Scientist: The target is an acyl-CoA dehydrogenase from Actinomycetota, possibly just one domain of it.

Target sequence: MADVSFEKDILPLFTETDIDHMNDQGVMLSDYDYMKEPDNAADVLRTLEDGSMPPTWGGGGGAWSEDKVALFRSWAEGGYKP

Starting nanobody, numbered sequentially: QVQLQESGGGLVQAGGSLRLSCAASEHNDNIAIVGWFRQAPGKEREFVAAIILRLDVTYYADSVKGRFTISRDNAKRTQYLQMSSLKPEDTAVYYCAAAEASRNAANEDNMDYWGQGTQVTVSS

A model of the two together, with the target as the first chain:
Amino acid sequence: MADVSFEKDILPLFTETDIDHMNDQGVMLSDYDYMKEPDNAADVLRTLEDGSMPPTWGGGGGAWSEDKVALFRSWAEGGYKP
Amino acid sequence: QVQLQESGGGLVQAGGSLRLSCAASEHNDNIAIVGWFRQAPGKEREFVAAIILRLDVTYYADSVKGRFTISRDNAKRTQYLQMSSLKPEDTAVYYCAAAEASRNAANEDNMDYWGQGTQVTVSS
Repeated sequence: MADVSFEKDILPLFTETDIDHMNDQGVMLSDYDYMKEPDNAADVLRTLEDGSMPPTWGGGGGAWSEDKVALFRSWAEGGYKP
Repeated sequence: QVQLQESGGGLVQAGGSLRLSCAASEHNDNIAIVGWFRQAPGKEREFVAAIILRLDVTYYADSVKGRFTISRDNAKRTQYLQMSSLKPEDTAVYYCAAAEASRNAANEDNMDYWGQGTQVTVSS
């Protein structure tokens, strides 16, 4: 039921350090057109779920809490709203 | 039960290069991250490099950035660490490691598999 927004709810969950590092390697976490693609969102979600991204050695704070992961999951299941 | 085996260590002069290899004994579809760590005498083990397999994204410690390259053979269960412009400060036992998918896979404390280590000695 929650109408989760990429710009308002999801984007702020990423640190600037993580965004910059991932963008440099083609994983454009801050780009809505990239992130709304279901395959891209699914890959990102999987790494959030297993804690491989953000890593503890990445400078961004490490694995997300389950609440943040659940919010991302809700965004994807809710249709990737802007 | 995955076993990791490092190879390629040795003695090299400063400025030189070495390539370390790490082979896994069996396939494991649940591996989320692979990486390299090192431990110098009298120091704590430290992160060197890693690959997030699902995204094919690499990370490096600041001390090795630009000099070391981690890679993985697409068809093999093998990861590599290419070390260039080696310095005496790089002298350490190098360990490869891997973690299965969990809630915090990219954390040294949560690595599931470790190799036995291979010595790299960089002489001045």

Colleague: Every structure and binding outcome here is a computer prediction, not a measurement.

Scientist: What do the swaps A32H in CDR1 and N104S in CDR3 do?

Colleague: They are predicted to weaken binding. H32 gains a hydrogen bond to target D50, while S104 stays peripheral. But CDR3 trades contacts: binder A105 loses its backbone hydrogen bond to D50 and binder S102 gains one to target G51. The new bonds may not repay that rearrangement.

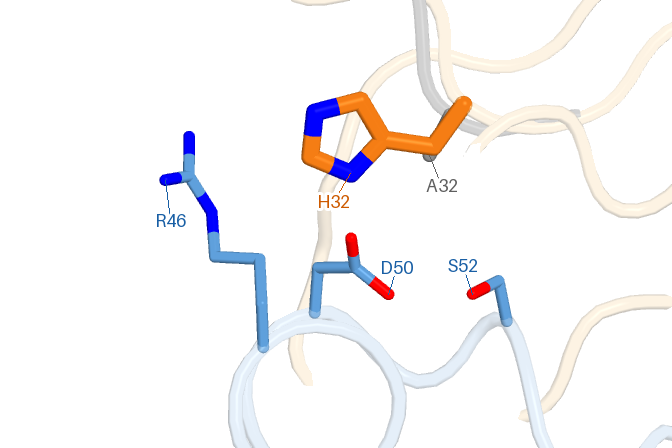
A32H near target R46, D50 and S52, with the old side chain gray, the new one orange and target residues blue. Here and below, any dashes link polar atoms that lie close in one sampled model; the discussion ignores those that don't recur across predictions.

Scientist: What about T58R in CDR2 with N107D in CDR3?

Colleague: Predicted binding weakens. Arginine keeps the backbone hydrogen bonds to target H21 and Q25 but loses threonine's side-chain bond to Q25. D107 still rests against target T56, though its negative charge may suit this acidic target poorly.

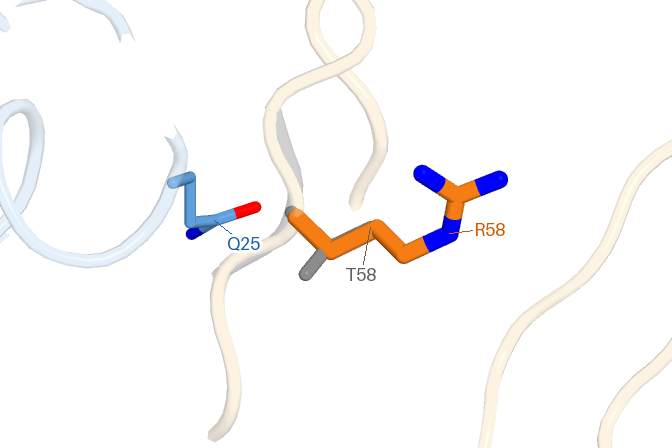
T58R beside target Q25.

Scientist: And Y59W in CDR2 with A106Q?

Colleague: That candidate is predicted to weaken binding sharply. W59 touches the same target residues as tyrosine. A106, however, nestled against target S52, P55 and W57, with its backbone hydrogen-bonded to G51 and T56. Glutamine holds none of this, and the A105 bond goes too, suggesting it is too long for the site.

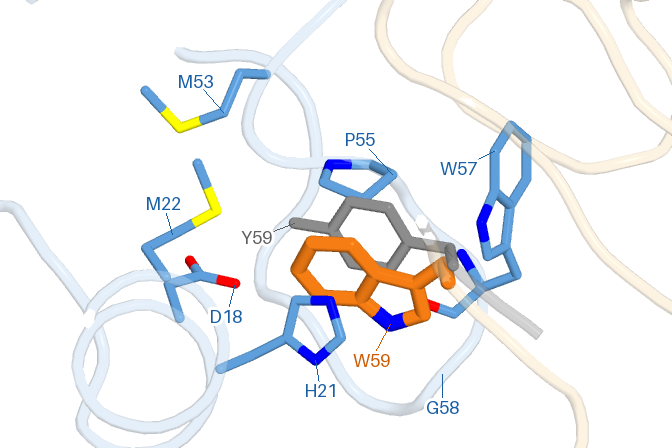
Y59W among target H21, M22, P55, W57 and G58.

Scientist: How does T58S with N104D fare?

Colleague: Predicted binding is essentially unchanged, so the starting design remains the incumbent. Serine loses the side-chain bond to target Q25 but keeps the backbone bonds, while D104 gains a backbone bond to target D50. These may cancel, or both may matter little.

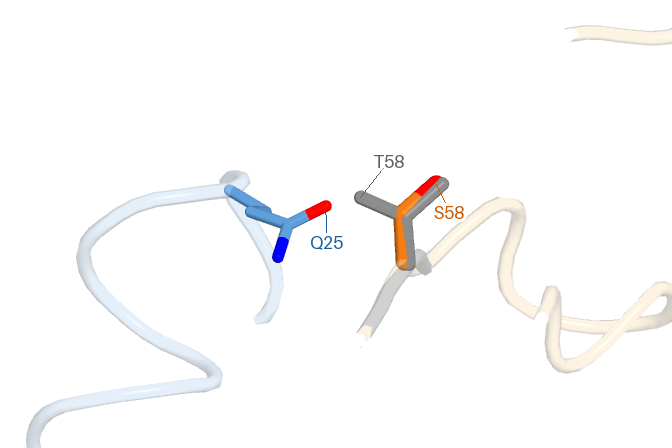
T58S beside target Q25.

Scientist: What happens with A50I in CDR2 and S102A in CDR3?

Colleague: The pair is predicted to weaken binding. I50 still meets target W57, but binder I33 loses its contact with that ring, perhaps because the branched side chain crowds the pocket. A102 gains a backbone bond to target D50 while A105 loses its own.

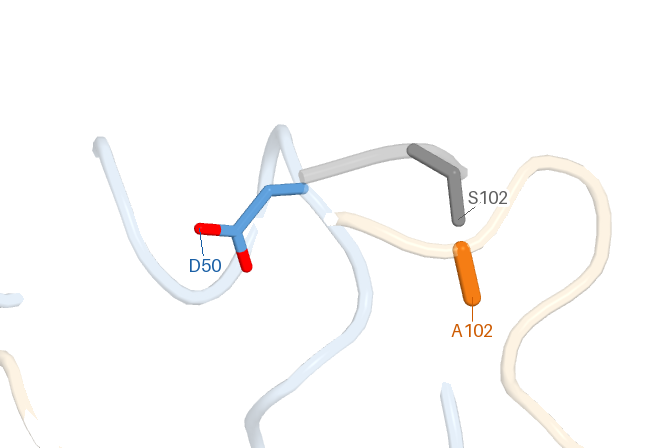
S102A beside target D50.

Scientist: And N104L with A106I?

Colleague: Weaker binding is predicted. L104 only grazes the target. I106 keeps the backbone bond to target G51 but loses T56, P55 and W57, and binder A105 and M111 lose their holds on D50 and W57. Extra hydrophobic bulk seems to push the two loops apart.

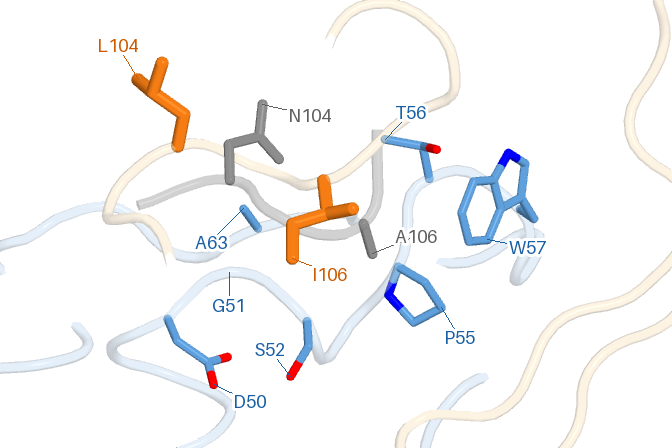
A106I and N104L along target D50, G51, S52, P55, T56 and W57.

Scientist: What of N30Q in CDR1 with L55M in CDR2?

Colleague: They are predicted to weaken binding considerably. Position 30 loses a faint touch on target R46, and methionine covers target V27, D43 and T47 as leucine did. The A105 bond to D50 disappears, but the contacts don't explain so large a drop.

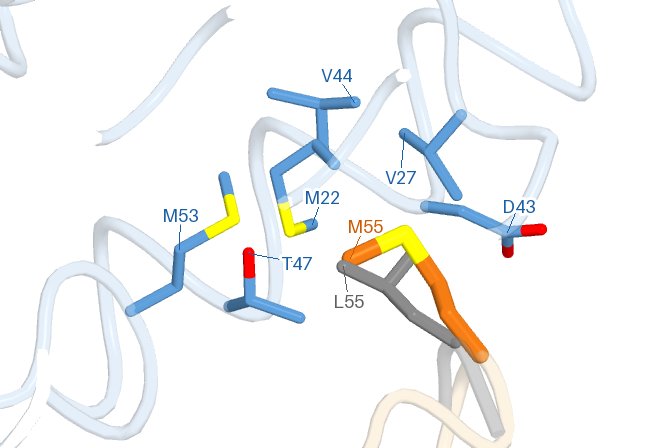
L55M near target V27, D43 and T47.

Scientist: How about S102N with N104G?

Colleague: This candidate weakens predicted binding. Both positions only skim the target before and after, yet binder A106 and M111 come away from target W57, and A105 loses its bond to D50. Residues with little contact may still shape CDR3, and glycine at 104 could loosen it.

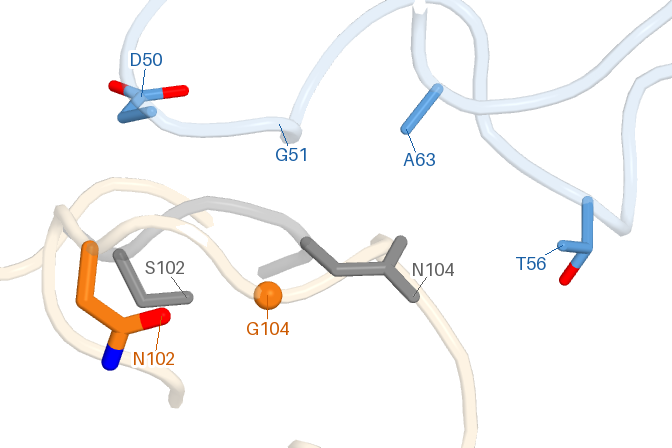
S102N and N104G near target D50, G51, T56 and A63.

Scientist: What does T58S with A106G give?

Colleague: It is predicted to strengthen binding, and both swaps enter the new incumbent. G106 gives up alanine's side-chain contacts but keeps the backbone bonds to target G51 and T56. Binder A105 now leans on target S52, N104 bonds to the D50 backbone, and R103 forms a salt bridge with target E66. Glycine plausibly lets the loop settle closer. S58 again lacks the side-chain bond to Q25, so I suspect the glycine, though it isn't tested alone.

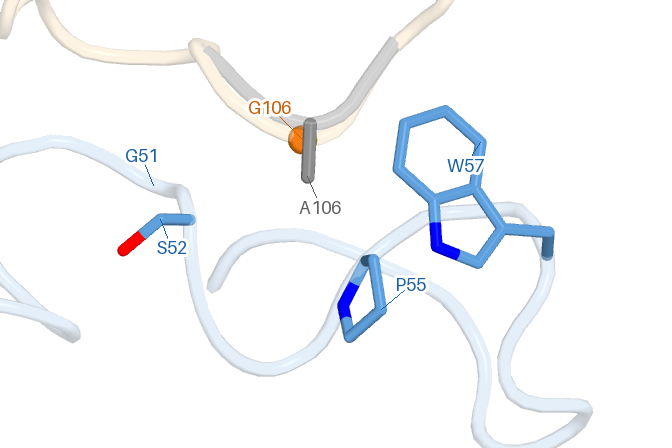
A106G against target G51, S52, P55 and W57.

Scientist: From there, what about R103T with A105G?

Colleague: Predicted binding falls steeply. T103 loses the salt bridge to target E66, and G105 loses the D50 bond and S52 contact. The backbone bonds of binder N104 and G106 vanish as well. Adjacent glycines may leave the loop too flexible to hold its place.

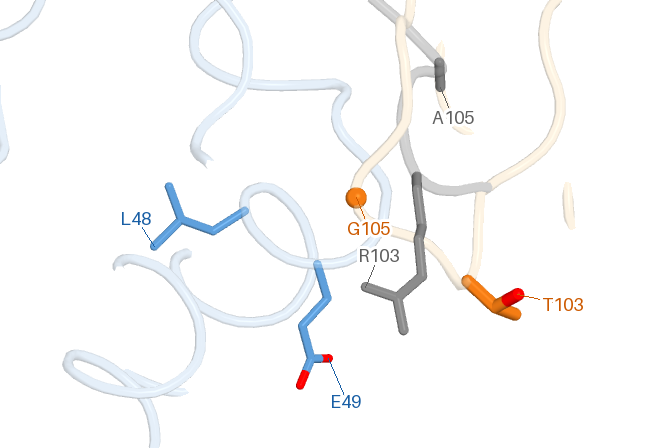
R103T and A105G near target L48 and E49, with the old binder laid onto the new pose.

Scientist: And N104Q with G106Y?

Colleague: These are predicted to weaken binding greatly. Tyrosine reaches target G51, S52 and W57 and hydrogen-bonds to the D50 backbone. However, the backbone-to-backbone bonds at binder 104, 105 and 106 all disappear, and binder Y59 leaves W57. The ring seems to gain its contacts by displacing the loop.

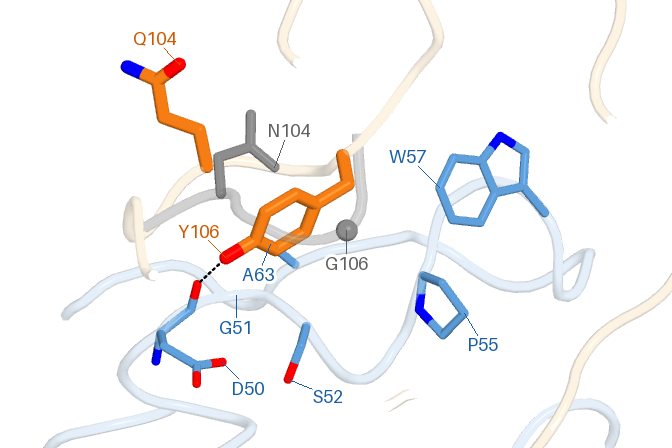
G106Y and N104Q near target D50, G51, S52, P55 and W57.

Scientist: What comes of S58T with R103Y?

Colleague: The pair is predicted to strengthen binding and becomes the incumbent, retaining G106. Restored T58 regains its side-chain bond to target Q25. Y103 gives up the E66 salt bridge and only brushes target D50, so that bridge appears dispensable. The contacts offer no clear benefit from tyrosine, and the two swaps' effects can't be separated.

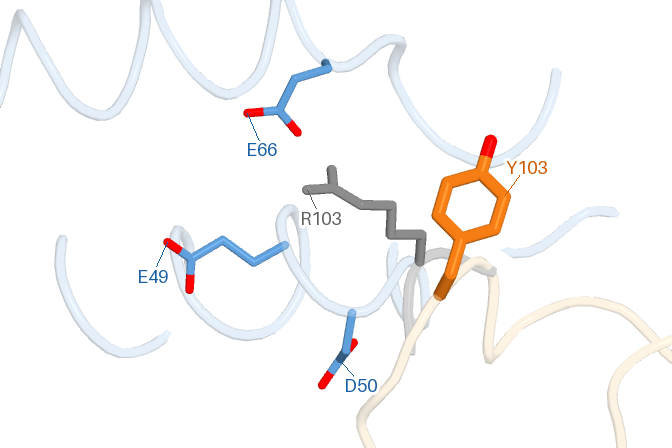
R103Y near target E49, D50 and E66.

Scientist: How do S102F and G106D fare?

Colleague: Much weaker binding is predicted, with no reliable placement of the nanobody, so new contacts can't be read. Aspartate would put bulk and charge where glycine lies against target G51 and T56, while phenylalanine replaces a small serine near E49 and D50. Either could disturb the loop.

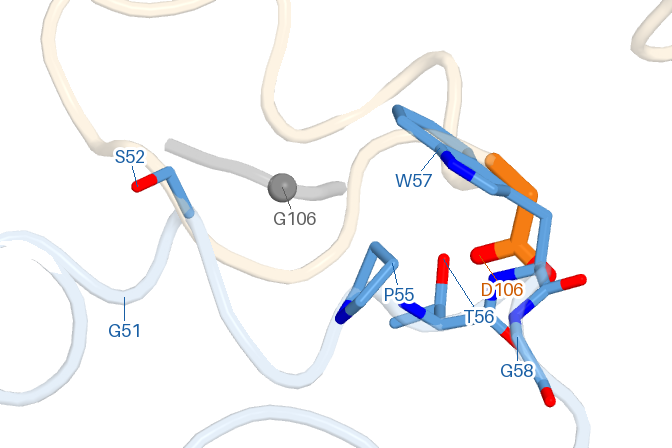
G106D near target G51, S52, P55, T56 and W57, with the variant laid onto the earlier design's pose.

Scientist: What about I52M and V57I in CDR2?

Colleague: They are predicted to weaken binding severely, and the docking becomes uncertain. In the incumbent, I52 sits against target S52 and M53, and V57 against M22 and Q25. Both swaps stay hydrophobic, so shape may be the issue.

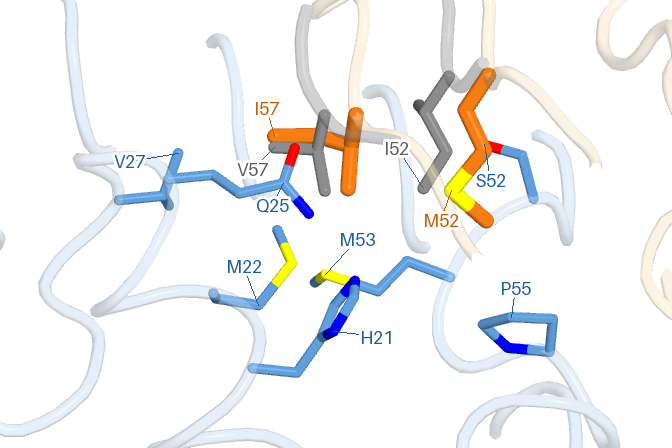
I52M and V57I near target M22, Q25, S52 and M53.

Scientist: And A50Y with Y59V?

Colleague: Again predicted binding drops heavily, without a trustworthy pose. Binder A50 borders target W57, where tyrosine may not fit. Valine probably can't span target H21, P55, W57 and G58 as the Y59 ring does.

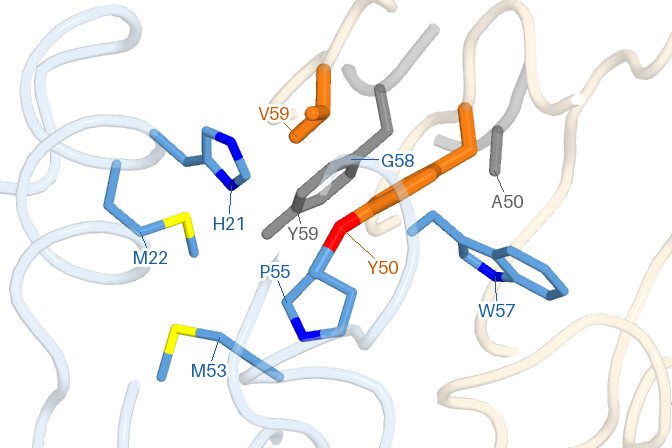
A50Y and Y59V around target H21, P55, W57 and G58.

Scientist: What does R54I in CDR2 do alongside N107D?

Colleague: The candidate is predicted to weaken binding. Isoleucine keeps contact with target D43, R46 and T47 and removes a like charge near R46, but forfeits the salt bridge to D43. D107 still touches T56. It appears in two candidates with weaker predictions, so it may share the blame.

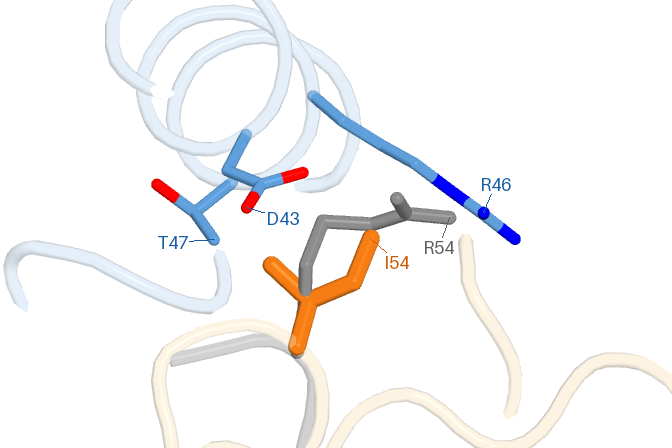
R54I beside target D43, R46 and T47.

Scientist: And N104W with G106F?

Colleague: A large weakening of binding is predicted, and no dependable pose emerges. Both original residues bond to the target through their backbones, at D50, G51 and T56. Two big rings probably prevent that close approach.

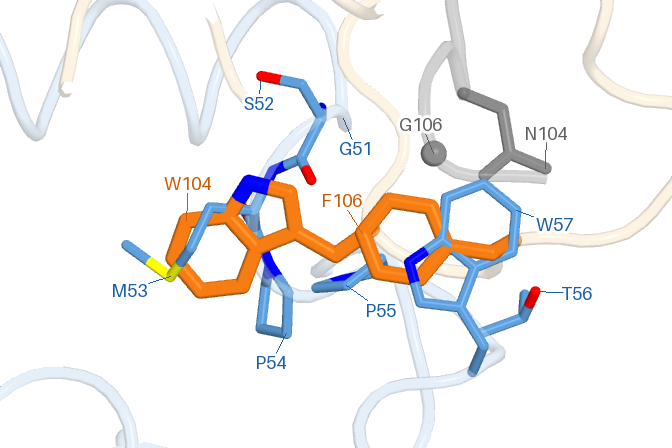
G106F and N104W near target G51, S52, P55, T56 and W57, with the variant laid onto the earlier design's pose.

Scientist: Which design comes out best overall?

Colleague: The incumbent carrying R103Y and A106G, with T58 restored. It is predicted to bind far more strongly than the start, and its interface is modelled with confidence.

Its sequence is: QVQLQESGGGLVQAGGSLRLSCAASEHNDNIAIVGWFRQAPGKEREFVAAIILRLDVTYYADSVKGRFTISRDNAKRTQYLQMSSLKPEDTAVYYCAAAEASYNAGNEDNMDYWGQGTQVTVSS

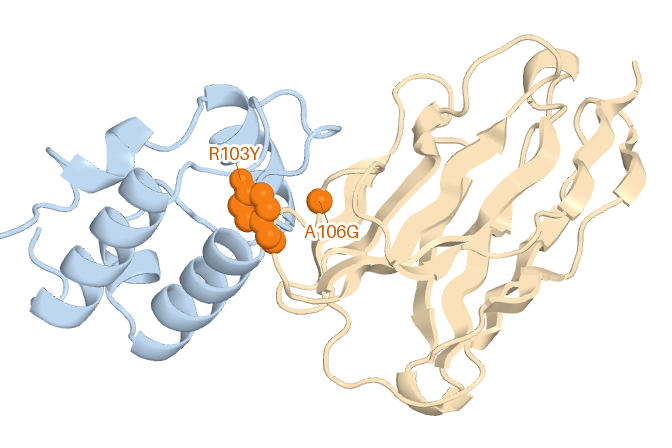
The whole final complex, with the target pale blue, the binder pale orange and side chains that differ from the start as orange spheres.

Scientist: So what does this target want from a binder?

Colleague: The predictions favor a hydrophobic pocket around target W57, formed by binder I33, framework F37 and F47, a small A50, aromatic Y59 and M111. Along the target's helices, they favor positive R54 opposite D43, T58 hydrogen-bonding to H21 and Q25, and the aliphatic L55 and V57, with I52 against target S52 and M53.

In CDR3, they favor close backbone pairing of N104, A105 and G106 with target D50, G51 and T56, with alanine at 105 and glycine at 106. Position 103 needs no positive charge. Avoid anything larger than alanine at 106, crowding the W57 pocket, and swaps that gain side-chain contacts at the cost of that backbone pairing. Since every swap comes paired with another, each single-position preference remains an inference.